A nanobody against a carrier domain from an Acidiferrobacteraceae bacterium

The nanobody covers a largely helical surface of its target, a carrier domain-containing protein from an Acidiferrobacteraceae bacterium. Hydrophobic side chains mingle there with serines and glutamates. The structures and effects on binding described here are plausible estimates from computation, and none is a measurement.

Target sequence: MDEKSVQIQLLNILKPKLELFNKDPGEVALDESLMELGILDSMSFLEFIVSLEEIFQTELDLSELEPSEFSTIQKLSKLIIQSRNGS

Starting nanobody: QVQLVESGGGLVQAGGSLRLSCTASGRTFSEYTFAWFRQAPGKERDRVSAIFRSSKFTWYHDSVKGRFTISRDNAKNTVYLQMNSLKPEDTAVYYCAAEKYGPENFGQVTQYWGQGTQVTVSS

The predicted pose of the binder on its target:
């Protein structure tokens, strides 16, 4: 799987939340924080992470990361690809 | 389908502690995120804490951080809520919920609920 296809899928998963803010998936820059934009809060972000683990059939280890290292579409897509590659 | 049974509620003085338990049916316990909710009279049911199916994530409402601890024991199919430093505003019916999120759409969740257990904190 490639990074761009993962990024598109992440935006599609977020679509119901984006609609609440009158945003299309294309209006979210890949390097913008989903939490600073207010699209996700602390609870919904964890729900998002758990949903991603199920969809991509992988476990994401965020325990040693700062929130800024996984709060954007770009950084999450890289983490998903890395976790599926066994790195 | 999962069935949930809460226990451990009761009357306690302010500053005291209670430990709530929620026992779930079946071998699929590890597939659920579990949450505690509470509902005081005249209020909406609010999420208090959650423990996610990966068990490396927990969440706490700000009003209970540092006082409440959620945990799970997969061998006993049981979720616990340790409630310390209880305050009168913690008085509510506490509900256990098992939550499973749909893979097609973030934010869609199927919830299974227990019957609730009363917690009363006297001043």

Numbering runs sequentially along each chain. Every trial alters the baseline, the best design so far.

The first trial combines F57V and F106Y. Phe57, in the binder's CDR2 loop, rests against target Leu46, Ile49 and Leu62, while Phe106 in CDR3 meets target Lys17, Leu40, Glu47 and Phe48. Predicted affinity falls sharply. No reliable binding arrangement emerges, and neither substitution can be singled out.

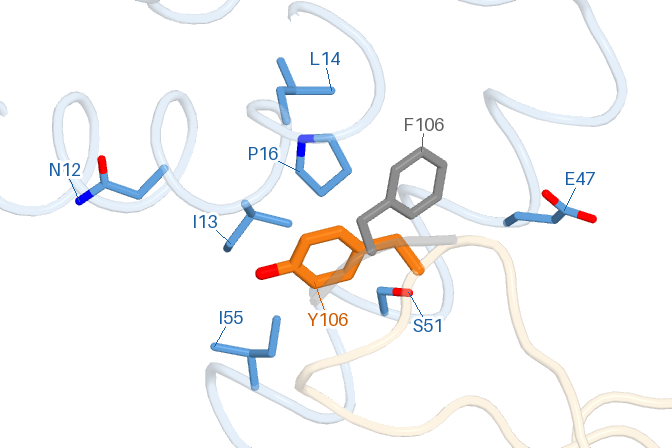
F106Y near target Ile13, Leu14 and Glu47, with the old side chain gray, the new one orange and target residues blue. In every panel, a dashed line is a polar contact in that particular model; a bond that most other predictions lack is treated as absent in the text.

F57I alone changes the same CDR2 ring, and the variant is inferior by the score. Ile57 keeps only target Leu46, and binder Lys56 loses its hydrogen bond to the backbone of target Leu60. A short, branched side chain probably cannot span the patch as the ring does.

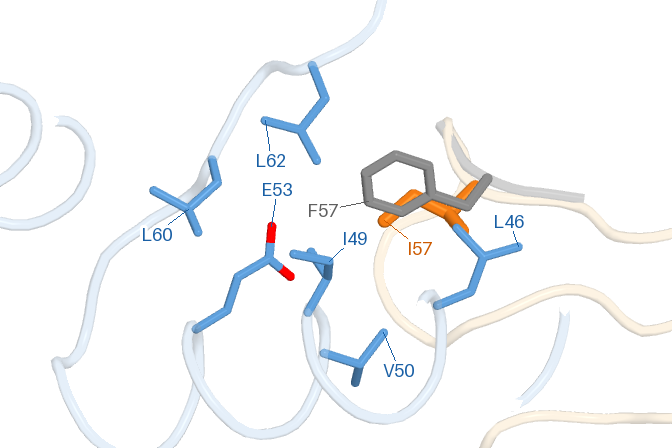
F57I beside target Leu46, Ile49 and Leu62.

F57N puts a small amide against that hydrophobic patch. It is predicted to be neutral, and the baseline stands. Asn57 touches target Leu62 and hydrogen-bonds to its backbone, which may offset lost packing in a way isoleucine cannot.

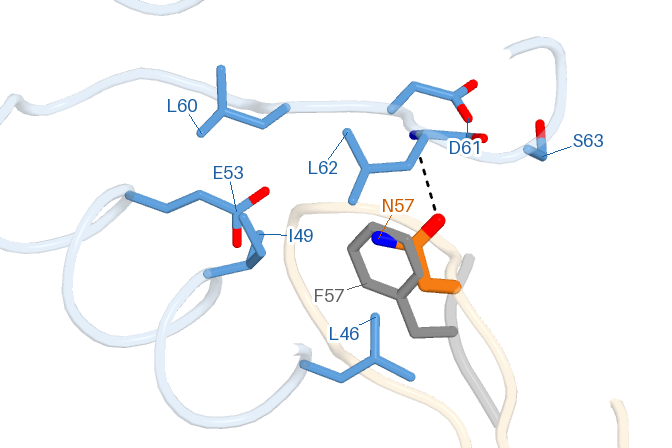
F57N beside target Leu46, Leu62 and Ser63.

Next come A50Y and W59E in CDR2. Both original residues contact target Met43; Trp59 also touches target Leu46 and hydrogen-bonds to target Ser42. The calculation strongly disfavors the pair. The binder cannot be placed with confidence, perhaps because tyrosine crowds the methionine or glutamate poorly replaces a broad ring.

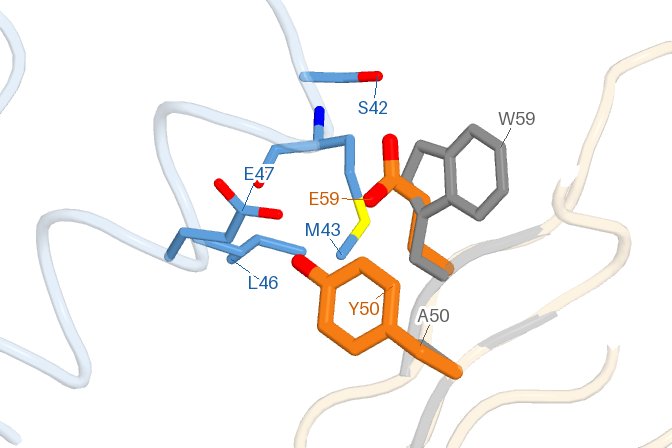
A50Y and W59E, overlaid on the earlier pose, near target Ser42, Met43 and Leu46.

Y101L and F106Y change two CDR3 rings that lie against target Glu47, to which Tyr101 also donates a hydrogen bond. This variant is expected to be a much weaker binder. Its position is uncertain, so contacts cannot apportion the loss.

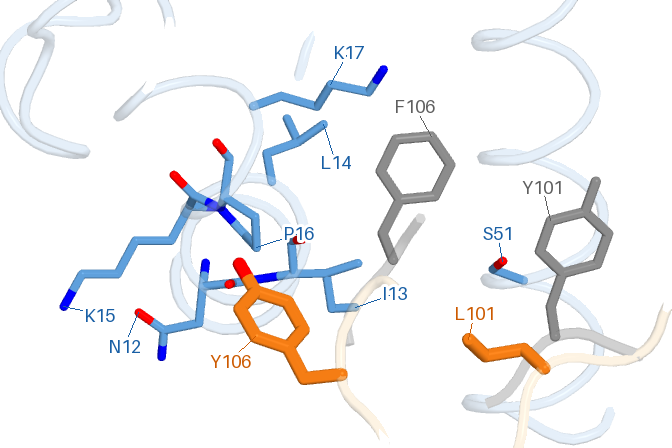
Y101L and F106Y, overlaid on the earlier pose, near target Ile13, Lys17 and Ser51.

S54R and K56H arrive together in CDR2. Ser54 grazes target Glu53, while Lys56 forms a salt bridge with it and bonds to the backbone of target Leu60. Predicted affinity rises, and the pair enters the baseline. Arg54 makes a salt bridge with target Glu59, His56 leans on target Ser63, and the backbone of binder Gly107 gains a hydrogen bond to target Ser51. A long cationic side chain plausibly suits this acidic edge, although the substitutions are not separated here.

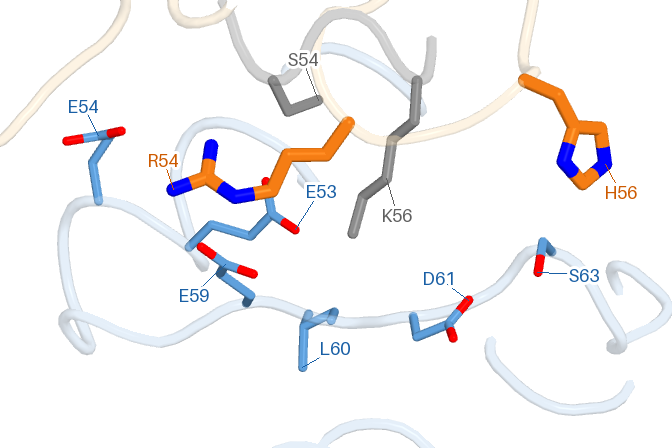
S54R and K56H near target Glu53, Glu59 and Ser63.

F106Y is now tried alone, at a ring surrounded by target Leu14, Lys17, Leu40, Glu47 and Phe48. It is predicted to be highly deleterious. A single added hydroxyl leaves no dependable model of the complex, suggesting that this largely nonpolar pocket lacks room or a bonding partner for it. This substitution could also account for the losses in both earlier pairs containing it.

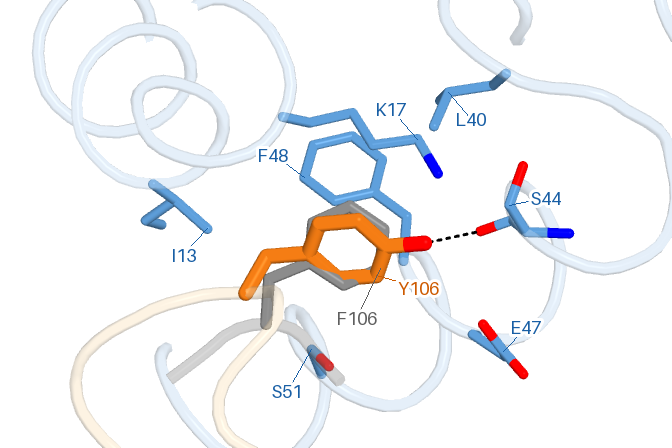
F106Y among target Lys17, Leu40, Glu47 and Phe48.

F57V also returns alone, with binder Phe57 now touching target Leu46, Leu62 and Phe70. The calculation disfavors it. Val57 retains both leucines but misses Phe70, and binder Gly107 loses its hydrogen bond. As with isoleucine, shorter reach is a likely cause.

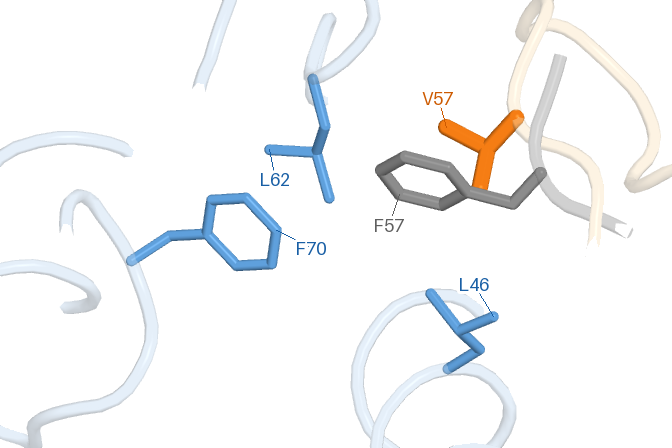
F57V beside target Leu46, Leu62 and Phe70.

Y101P replaces the CDR3 tyrosine that bonds to target Glu47 and covers target Val50. A weaker binder is expected. Pro101 makes no consistent contact, the nanobody shifts, and its Arg53 and Arg54 lose salt bridges to target Glu53 and Glu59, respectively. The tyrosine may help orient the binder, and proline may also distort the loop.

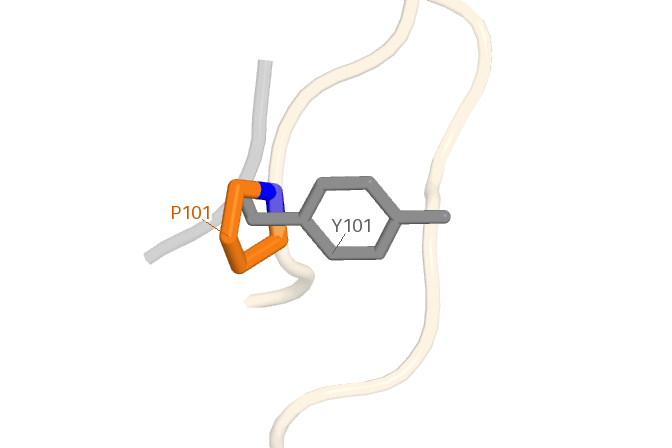
Y101P, with the earlier binder overlaid on the new pose and no target residue near enough to draw.

N105Y enlarges a CDR3 residue that only brushes target Ser51 and Ile55. The variant is superior by the score and becomes the baseline. Tyr105 remains just as peripheral, though binder Arg53 gains packing against target Glu54. The tyrosine's own contacts do not explain the gain.

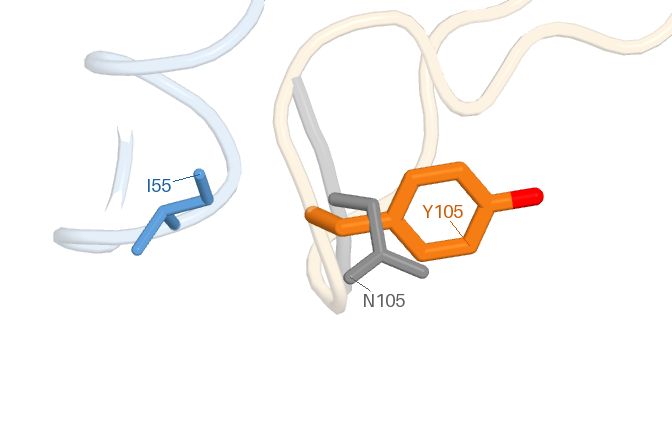
N105Y near target Ile55.

F57Y and G107Y alter the ring on target Leu46 and Leu62 and the glycine bonded to target Ser51. Predicted affinity falls. Tyr57 instead meets target Ile49 and Val50 and hydrogen-bonds to target Glu53, while Tyr107 touches target Pro16. Binder Arg53 switches from target Glu53 to Glu47, which loses its salt bridge to binder Arg47. The new contacts apparently do not repay those displaced.

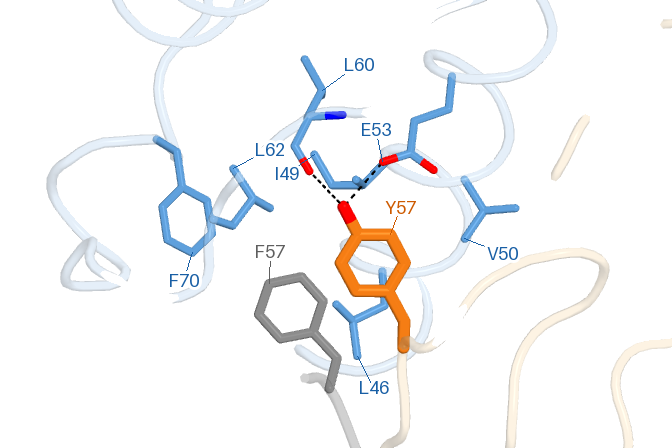
F57Y among target Ile49, Val50, Glu53 and Leu62.

R53K is paired with G102M. Arg53 in CDR2 forms salt bridges to target Glu53 and Glu54, and Gly102 in CDR3 skims the latter. The result is far inferior by the score. Lys53 holds only Glu54, Met102 finds no stable partner, and binder Arg47, Phe106 and Gly107 lose contacts. Lysine may span the carboxylates less well, or the loop may need glycine's flexibility.

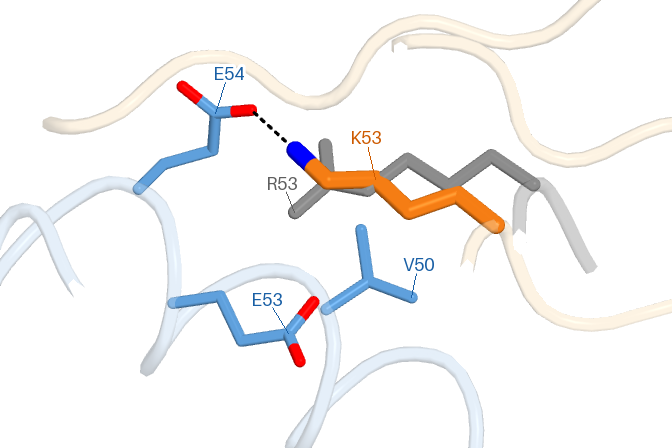
R53K near target Val50, Glu53 and Glu54.

F57I and Y105D replace the ring on target Leu46 and Leu62 and the tyrosine near target Ser51 and Ile55. Together they are predicted to be strongly deleterious. Ile57 keeps both leucines, but Asp105 has no lasting contact and binder Gly107 loses its hydrogen bond. Negative charge near an acidic surface may compound the cost seen earlier for isoleucine.

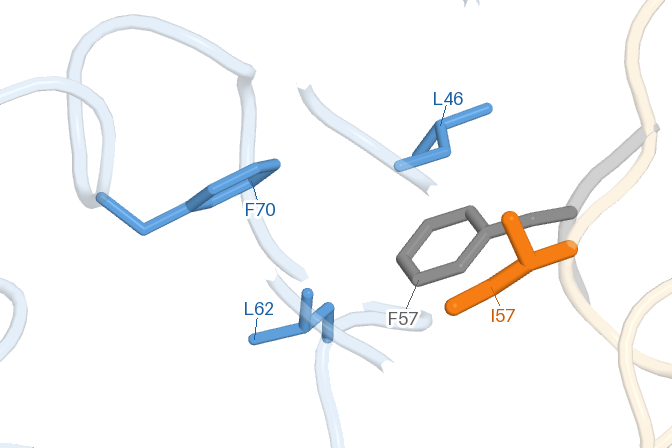
F57I beside target Leu46, Leu62 and Phe70.

R54S and Y105R remove the arginine bridging target Glu53 and Glu59 and replace the same peripheral tyrosine. The combination is disfavored by the calculation. Ser54 hydrogen-bonds to Glu53, while Arg105 hardly engages the target. Net charge is unchanged, which suggests that placement of the charge matters, though losing Tyr105 may also contribute.

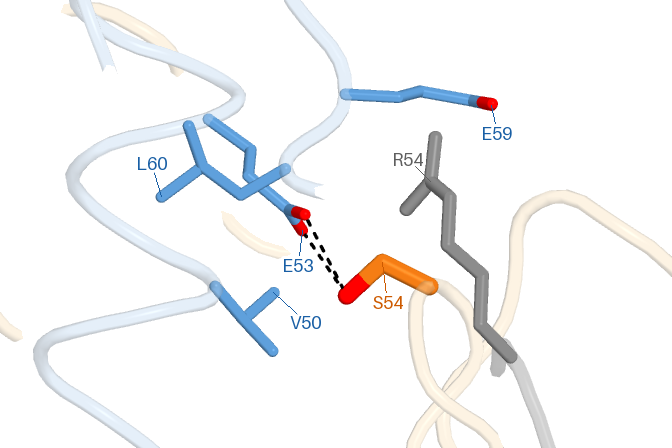
R54S near target Glu53 and Glu59.

P103F changes a CDR3 proline in marginal contact with target Glu54, Ile55 and Gln57. Predicted affinity falls steeply. No convincing placement is found, possibly because the loop depends on proline's constrained backbone.

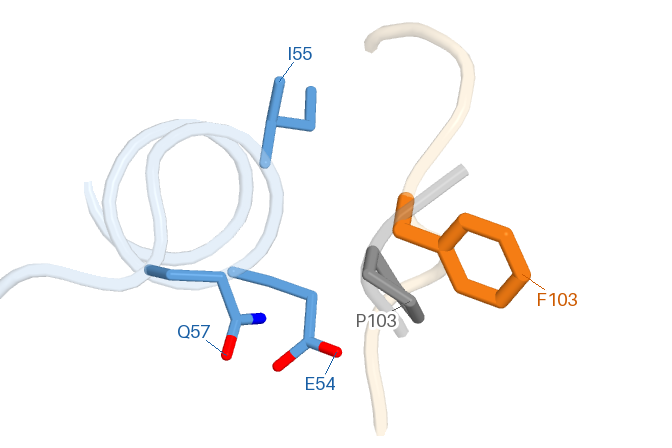
P103F near target Glu54, Ile55 and Gln57.

P103L puts leucine at that same lightly engaged position. It too is expected to be a much weaker binder. Leu103 touches target Glu54 and binder Tyr105 reaches target Ile13 and Pro16, but binder Arg53 and Arg54 lose salt bridges. Both replacements point to a role for proline in shaping CDR3.

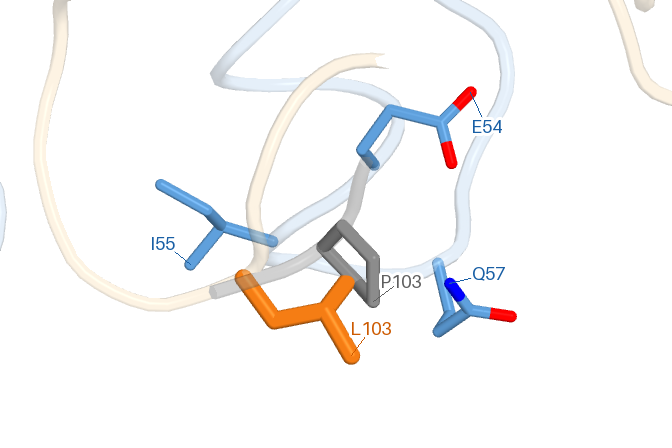
P103L near target Glu54, Ile55 and Gln57.

Y101D exchanges the tyrosine on target Glu47 and Val50 for a carboxylate. The variant is inferior by the score. Asp101 lies close to target Glu54, and binder Arg47 and Arg53 lose salt bridges. Repulsion probably adds to the loss of the ring, a loss shared with the proline variant.

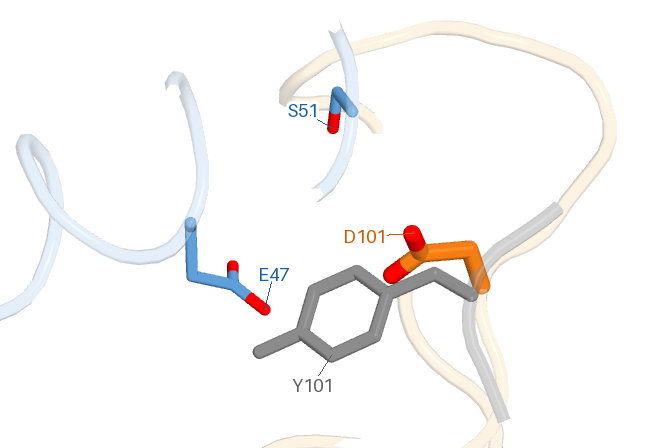
Y101D near target Glu47 and Ser51, with the earlier binder overlaid on the new pose.

F106L replaces the ring now enclosed by target Ile13, Leu14, Lys17, Leu40, Glu47 and Phe48. The calculation disfavors it heavily. Leu106 reaches only Lys17 and Phe48, and binder Gly107 loses its hydrogen bond. Taken with the tyrosine result, this suggests a pocket selective for both shape and nonpolar character.

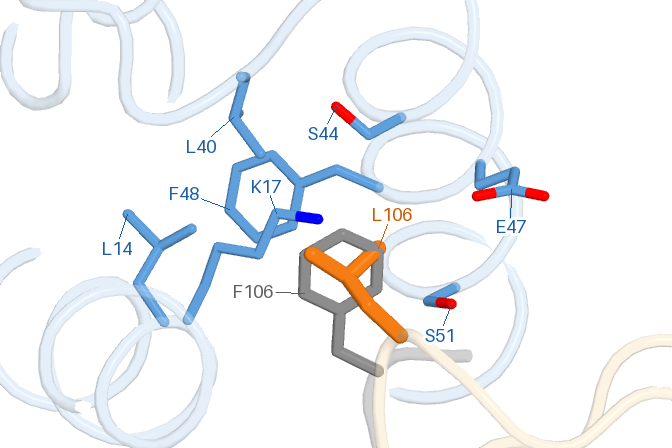
F106L among target Leu14, Lys17, Leu40 and Phe48.

The best design overall carries S54R, K56H and N105Y. It is far superior to the start by the score, and its interface is predicted with moderate confidence.

Final sequence: QVQLVESGGGLVQAGGSLRLSCTASGRTFSEYTFAWFRQAPGKERDRVSAIFRRSHFTWYHDSVKGRFTISRDNAKNTVYLQMNSLKPEDTAVYYCAAEKYGPEYFGQVTQYWGQGTQVTVSS

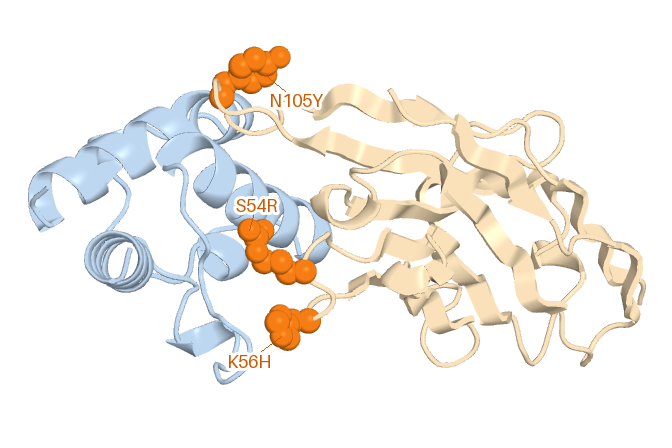
The final complex, with the target pale blue, the binder pale orange and the side chains changed by S54R, K56H and N105Y as orange spheres.

The predictions favor a binder with an aromatic core and well-placed positive charge. In CDR3, they favor phenylalanine at 106 for the pocket around target Leu40 and Phe48, and tyrosine at 101 against target Glu47 and Val50. In CDR2, Phe57 covers target Leu46 and Leu62, although asparagine does about as well in the starting design. Binder Ala50, Phe52 and Trp59 surround target Met43, but none is tested alone. Arginines at binder 53 and 54 complement target Glu53, Glu54 and Glu59, with His56 favored alongside Arg54. Binder Pro103 and Tyr105 are preferred despite scant contact.

The calculations argue against adding a hydroxyl or losing the ring at binder 106, placing valine or isoleucine at 57, and replacing Tyr101 or Pro103. Every variant that brings a new carboxylate to this acidic surface is also disfavored.